# Side-chain changes in a minibinder against a MED11-like protein

The target was mediator of RNA polymerase II transcription subunit 11-like, from Pteriomorphia.

Target sequence: MAEGPVARLQQLENIEKDIATAIQSAGQALQELAKDKPVLKQVETHTTNFMKILMEVEKKLTQQINYLTQVSTGKFSRPMIQALQ

Starting minibinder, 93 residues: DARSVSRLLRELISSDDDDDDSARRAARALMNGVDVGSPDADSIMEALDELIAAIDILKGRYSDDEEVRRILGVMRAAASSLLDSLRRRIRSL

Modelled complex:
Amino acid sequence: MAEGPVARLQQLENIEKDIATAIQSAGQALQELAKDKPVLKQVETHTTNFMKILMEVEKKLTQQINYLTQVSTGKFSRPMIQALQ
Amino acid sequence: DARSVSRLLRELISSDDDDDDSARRAARALMNGVDVGSPDADSIMEALDELIAAIDILKGRYSDDEEVRRILGVMRAAASSLLDSLRRRIRSL
């Protein structure tokens, strides 16, 4: 009851906006790779930004579903850790 | 908004998956469509699904480039993991 429906909706909206921004960064990386002469440094920059934003999103999602996944703490983190390595 | 990105990605990817132009249009549509607004969960999940499809097309294009394939693999794994997380959240409701 500490967080009301309006506060939860605001947090979810912020997470959705972050995900959209991350998808935009991924699109920039793919757009570069679609060029005839891609610059790999730019691909890496956009990919790094994509990954950074997604790491923040995963952290925020974990906070949001903490109540639902408390028994299975850490499950979301493991796939993200593997993806980063 | 994410709904607009999802629709554009679907149209571009499903039209021609072996064409370099198809991959370029998908990437450009992502850039142009995601910039805006008020995304919702359904539109975001659809955009992630299309992003994964676009990554798979580009993996074929760069099959000989180890570094690019690794980058695409990392992006795909992250997108897939997030999509799974979002789908699980909806099922929990």

Nothing was measured experimentally; all structures and effects on binding were computational predictions.

## Helix 2 and the loop into helix 3

The first mutant combined M31Q and I44N. Binder Met31, in helix 2, had rested against target Gly27, Gln28 and Gln31, and binder Ile44, in helix 3, against target Glu16 and Ile19. Predicted affinity for this mutant went up. The new glutamine touched only target Gln31, while Asn44 hydrogen-bonded to the backbone of target Glu16 and lay against Ile19 and Ile23. Binder Ser81 also gained a hydrogen bond to target Glu58, and binder Arg89 a salt bridge to Glu16. These polar contacts may have helped, though neither change was tested alone. Both were carried forward.

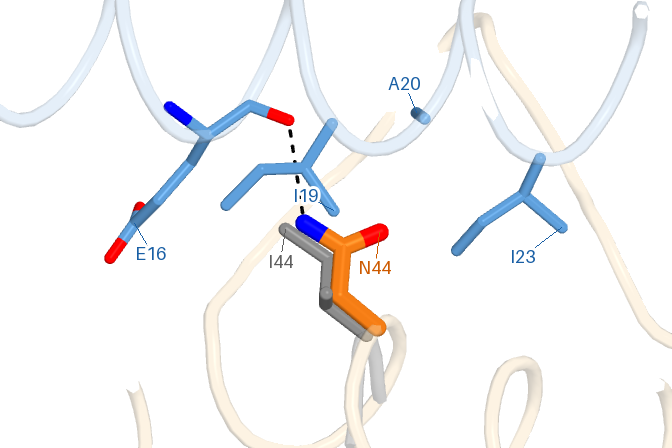
The I44N change, with the old side chain in gray, the new one in orange, and target Glu16, Ile19, Ala20 and Ile23 in blue. Only one of the repeated predictions is pictured each time, with dashes for its possible hydrogen bonds; the description keeps to bonds found in a majority of the models.

The next mutant paired E11M with R24Y. Binder Glu11, in helix 1, had made no lasting contact, whereas Arg24, in helix 2, had touched target Ala34 and formed a salt bridge with Asp36. Carrying both changes, the binder was predicted to bind much like the best design so far, and neither was kept. Met11 stayed off the target, and Tyr24 retained only the Ala34 contact. The salt bridges of binder Arg24 and Arg89 both disappeared, suggesting that they were dispensable in this design.

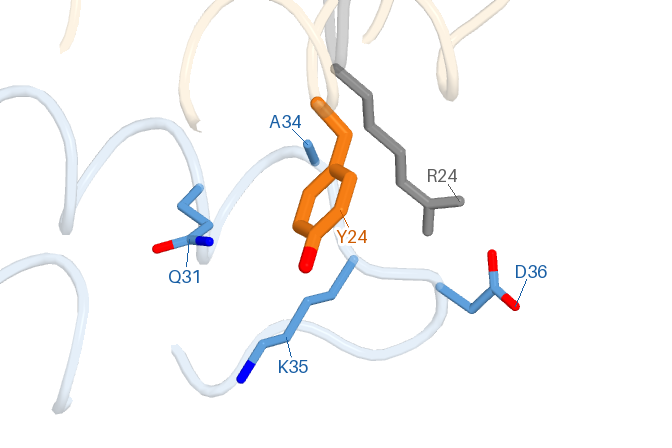
R24Y beside target Gln31, Ala34, Lys35 and Asp36.

D40T altered a binder loop residue that had only grazed target Glu16. By the model's reckoning, this mutant was a stronger binder than the best design so far, and the change was retained. Thr40 also just grazed Glu16, and the hydrogen bond from binder Ser81 was lost, so the contacts did not explain the gain. Removing a negative charge near the glutamate may have eased repulsion.

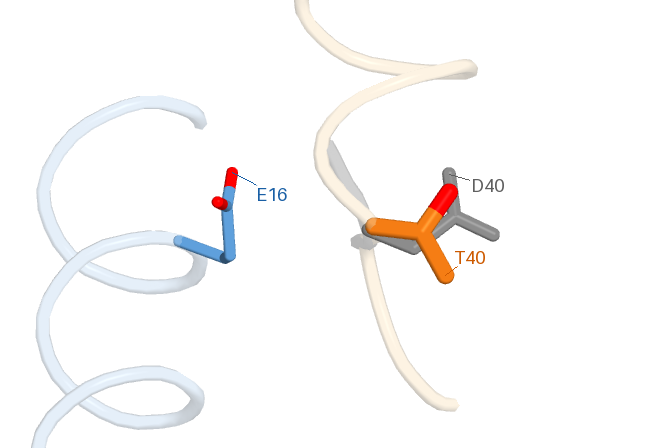
D40T next to target Glu16.

## The faces of helices 3 and 4

T40R changed the same loop position at the edge of target Glu16, and came with L72W in helix 4, where the leucine had met target Leu33. Introducing the pair was predicted to lower binding sharply, and it was dropped. The binder could no longer be placed reliably on the target, leaving no contacts to interpret. Tryptophan may have been too bulky beside Leu33, but the arginine could also have contributed.

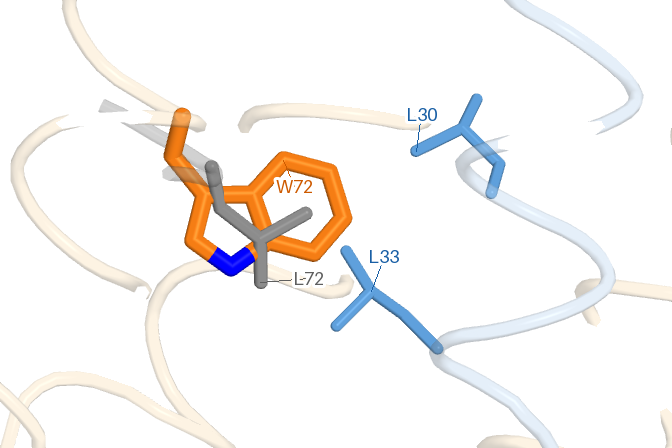
L72W with target Leu30 and Leu33.

L30Q and I71T each made a hydrophobic residue polar. Binder Leu30, in helix 2, had brushed target Ile23 and Gly27, and binder Ile71, in helix 4, had covered target Val43 and Thr47. Predicted affinity went down, and the mutant was set aside. Gln30 made no persistent contact, and Thr71 reached only Thr47. Hydrogen bonds to target Glu16 from binder Asn44 and the Ala41 backbone were also lost. Reduced hydrophobic packing and a looser hold on Glu16 were both plausible causes.

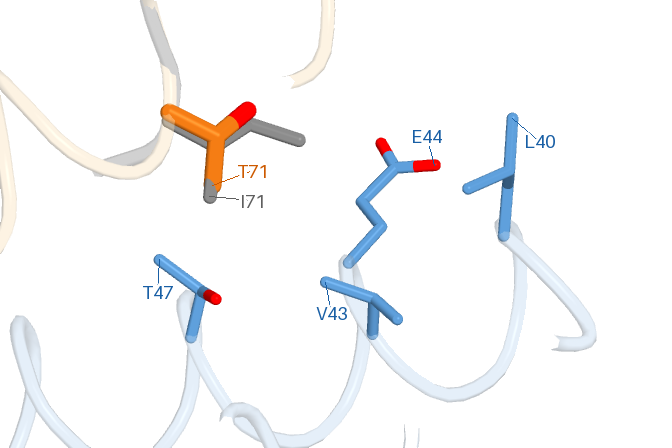
I71T among target Leu40, Val43, Glu44 and Thr47.

A54G removed a methyl group from binder helix 3, where the alanine had made marginal contact with target Leu30. With this change, the binder was expected to be about as strong as the best design so far, which stayed as it was. Gly54 remained at the fringe of Leu30, binder Val36 gained contact with target Ala20, and binder Ala41 lost its backbone hydrogen bond. The methyl group apparently contributed little.

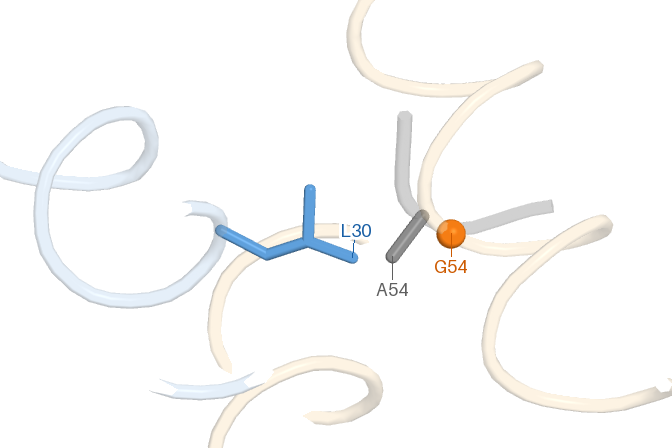
A54G near target Leu30.

A78Q lengthened a helix 4 side chain that had sat against target Phe50 and Met51. The mutant was modelled as a far weaker binder than the best design so far and was discarded. Gln78 touched Phe50 but not Met51, and binder Leu58 lost contact with target Leu33. Because the change was made alone, it suggested that this hydrophobic patch accommodated a long polar side chain poorly.

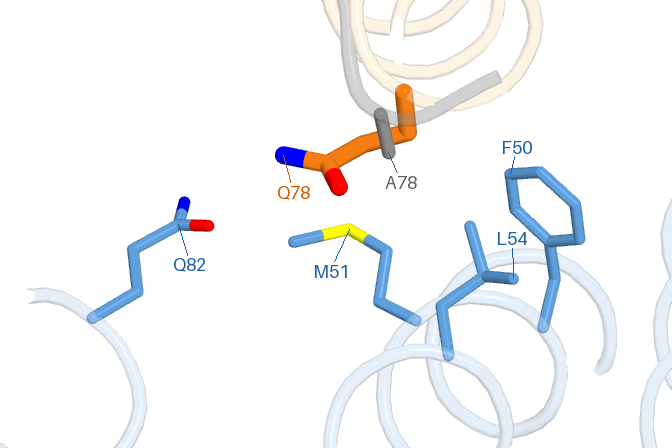
A78Q with target Phe50, Met51, Leu54 and Gln82.

N44L was combined with A78S. Binder Asn44 had hydrogen-bonded to both the backbone and side chain of target Glu16 and touched Ile19, while binder Ala78 had met target Phe50 and Met51. Introducing these changes greatly lowered computed binding, and neither was adopted. Leu44 lay against Glu16, Ile19 and Ala20 without hydrogen bonds, and Ser78 kept only Met51. Losing the polar anchor, placing a hydroxyl against a hydrophobic surface, or both could have accounted for the drop.

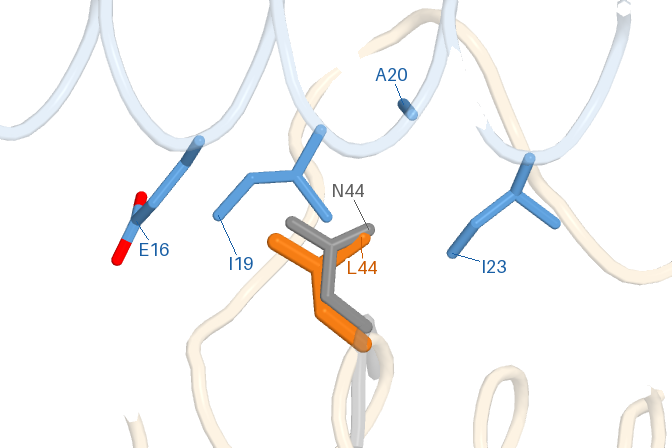
N44L beside target Glu16, Ile19, Ala20 and Ile23.

L12Q and L82Y replaced a helix 1 leucine that had skimmed target Ala34 and a helix 4 leucine that had rested on target Ile19. Predicted affinity fell steeply, so both leucines stayed. Gln12 had no stable contact, whereas Tyr82 reached target Ile19, Leu54, Val57, Glu58 and Leu61. Binder Met75, however, lost target Leu30, and binder Leu86 lost Ile19. The larger ring may have gained its contacts by disturbing the fit of its neighbours.

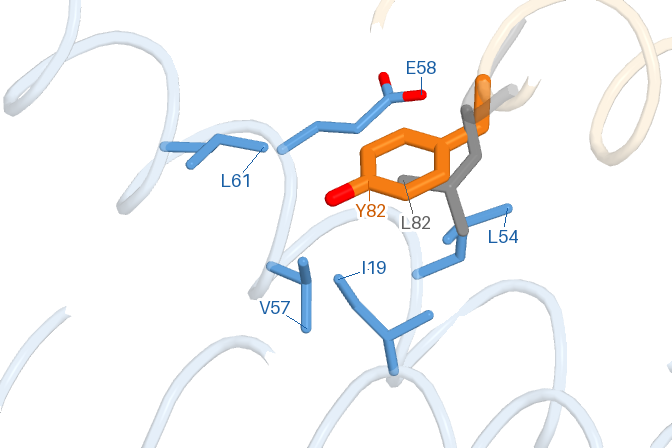
L82Y among target Ile19, Leu54, Val57, Glu58 and Leu61.

## Helices 1 and 4

In the mutant with L8V and E67Q, the helix 1 leucine had touched target Gln31, and the helix 4 glutamate had lain on target Leu40, near the like charge of Glu44. Carrying the pair, the binder was predicted to differ little from the best design so far, and it was not taken forward. Val8 fell out of contact, while Gln67 kept Leu40 and hydrogen-bonded to Glu44. The gain and loss may have cancelled, or both may have been minor.

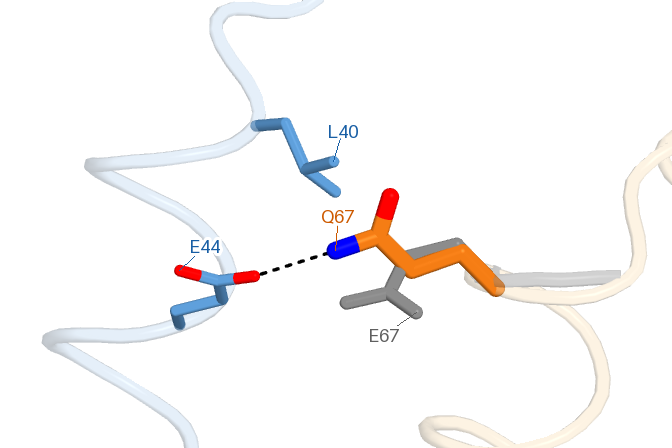
E67Q with target Leu40 and Glu44.

A78G and L86F both lay in helix 4, where the alanine had contacted target Phe50 and Met51 and the leucine target Ile19. By the model's reckoning, this mutant bound far more weakly than the best design so far, and it was rejected. No dependable bound arrangement emerged. Glycine could have removed packing and destabilized the helix, and phenylalanine could have crowded Ile19, but their effects were not separated.

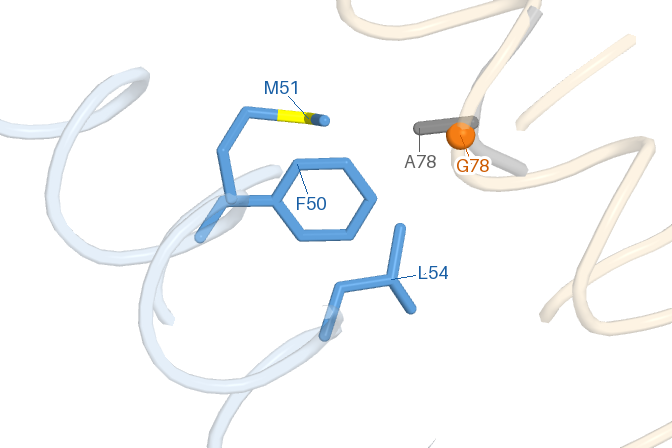
A78G near target Phe50, Met51 and Leu54.

S4D and M75D each introduced an aspartate. Binder Ser4, in helix 1, had scarcely reached target Gln31, while Met75, in helix 4, had nestled among target Ala26, Ala29, Leu30, Thr47 and Phe50. The changes were predicted to lower binding severely and were not kept. The binder's placement on the target became uncertain. Burying a charge in the largely hydrophobic site of Met75 was the likelier cause, though it was not tested alone.

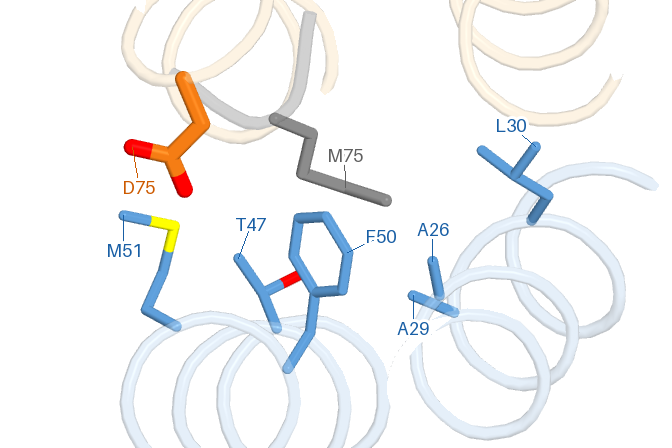
M75D, with the mutant laid onto the earlier design's pose, among target Ala26, Ala29, Leu30, Thr47, Phe50 and Met51.

## The target surface from Glu16 to Asp36

L8H accompanied N44V, replacing the leucine that had touched target Gln31 and the asparagine that had bonded to target Glu16 and rested on Ile19. Predicted affinity dropped markedly, and the pair was abandoned. His8 made no steady contact, and Val44 touched Glu16 and Ile19 without hydrogen bonds. Since the L8V mutant had tolerated losing the Gln31 contact, the missing asparagine bonds seemed the better explanation, consistent with the N44L mutant.

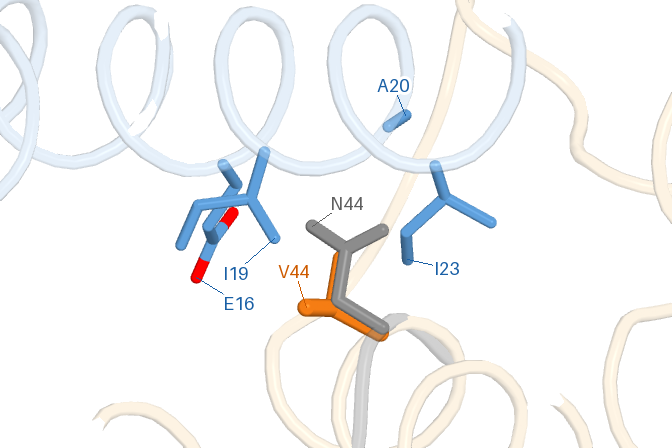
N44V beside target Glu16, Ile19, Ala20 and Ile23.

A27T, in helix 2, and G37D, in the loop, changed residues that had no sustained target contact in the best design so far. Carrying both, the binder was predicted to be stronger, and they were carried forward. Thr27 settled against target Leu30 and Gln31, and Asp37 lightly touched target Lys17. Binder Gln31 and Val34 regained contact with target Gly27 and Ala20, respectively, although binder Asp20 now approached the like charge of target Asp36. Added packing, attraction to the lysine, or both may have helped.

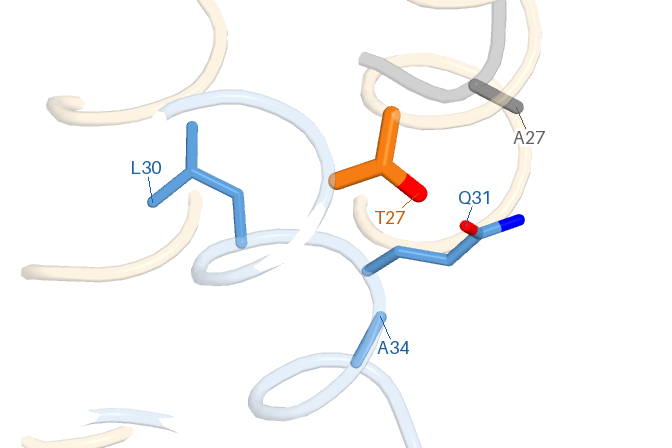
A27T, with the old binder laid onto the new pose, beside target Leu30, Gln31 and Ala34.

D20R reversed the charge of that helix 2 aspartate near target Asp36. The mutant was modelled as about as good a binder as the best design so far, so Asp20 remained. Arg20 removed the like-charge pairing but formed no lasting contact, suggesting that the repulsion had cost little.

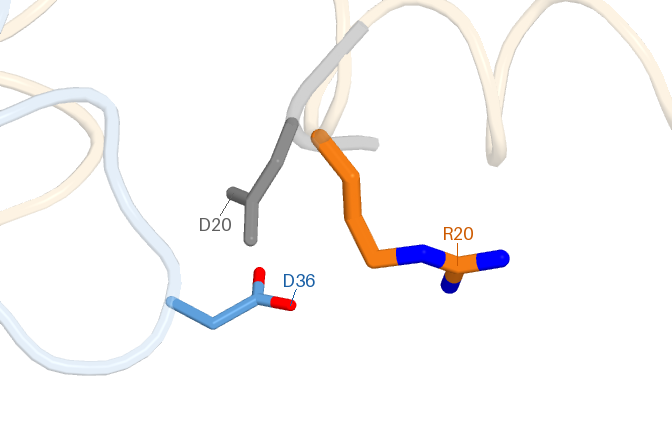
D20R near target Asp36.

R24Y was paired with P39T. Binder Arg24 had touched target Ala34, hydrogen-bonded to its backbone and formed a salt bridge with Asp36, while the loop proline had lain on target Glu16, Lys17 and Ala20. Introducing the pair lowered predicted binding, and it was not retained. Tyr24 lost steady contact, Thr39 only grazed Glu16, and binder Thr27 parted from target Leu30 and Gln31. The earlier tolerance of R24Y pointed toward the proline, although the arginine may have mattered more in this design.

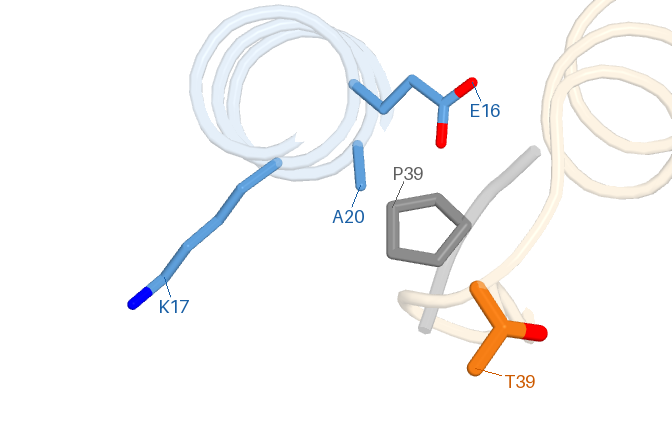
P39T with target Glu16, Lys17 and Ala20.

## The assembled interface

The best design overall carried A27T, M31Q, G37D, D40T and I44N. It was predicted to bind far better than the starting design, with a confidently modelled interface.

Final sequence: DARSVSRLLRELISSDDDDDDSARRATRALQNGVDVDSPTADSNMEALDELIAAIDILKGRYSDDEEVRRILGVMRAAASSLLDSLRRRIRSL

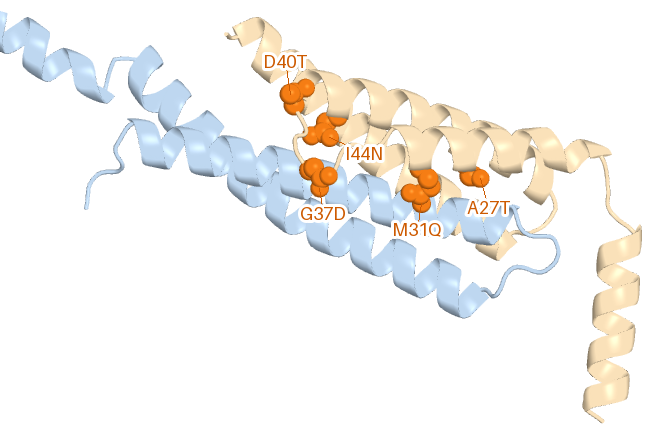
The whole final complex, with the target in pale blue, the binder in pale orange, and side chains that differ from the start as orange spheres.

The predictions favored a closely fitted hydrophobic core. Binder Leu48, Leu51, Ile55 and Leu58 in helix 3, with Ile71, Leu72, Met75, Ala78, Leu82 and Leu86 in helix 4, covered a surface that included target Ile19, Ile23, Leu30, Leu33, Thr47 and Phe50. Alanine was preferred at position 78, most clearly over glutamine. Mutants with aromatic residues at 72, 82 or 86, threonine at 71 or aspartate at 75 all had weaker predicted binding, although each carried a second change.

Around that core, the predictions favored an asparagine at binder position 44, hydrogen-bonded to target Glu16, over aliphatic residues, and threonine over aspartate at 40. Less directly, they supported Thr27, Gln31, Asp37 and Pro39 along helix 2 and the loop, with Arg24 reaching target Ala34 and Asp36. Mutants that relieved like charges at binder positions 20 and 67 brought no predicted gain. The designs that fared best kept the polar anchor at Glu16 and avoided added bulk or polarity on the contact face of helix 4.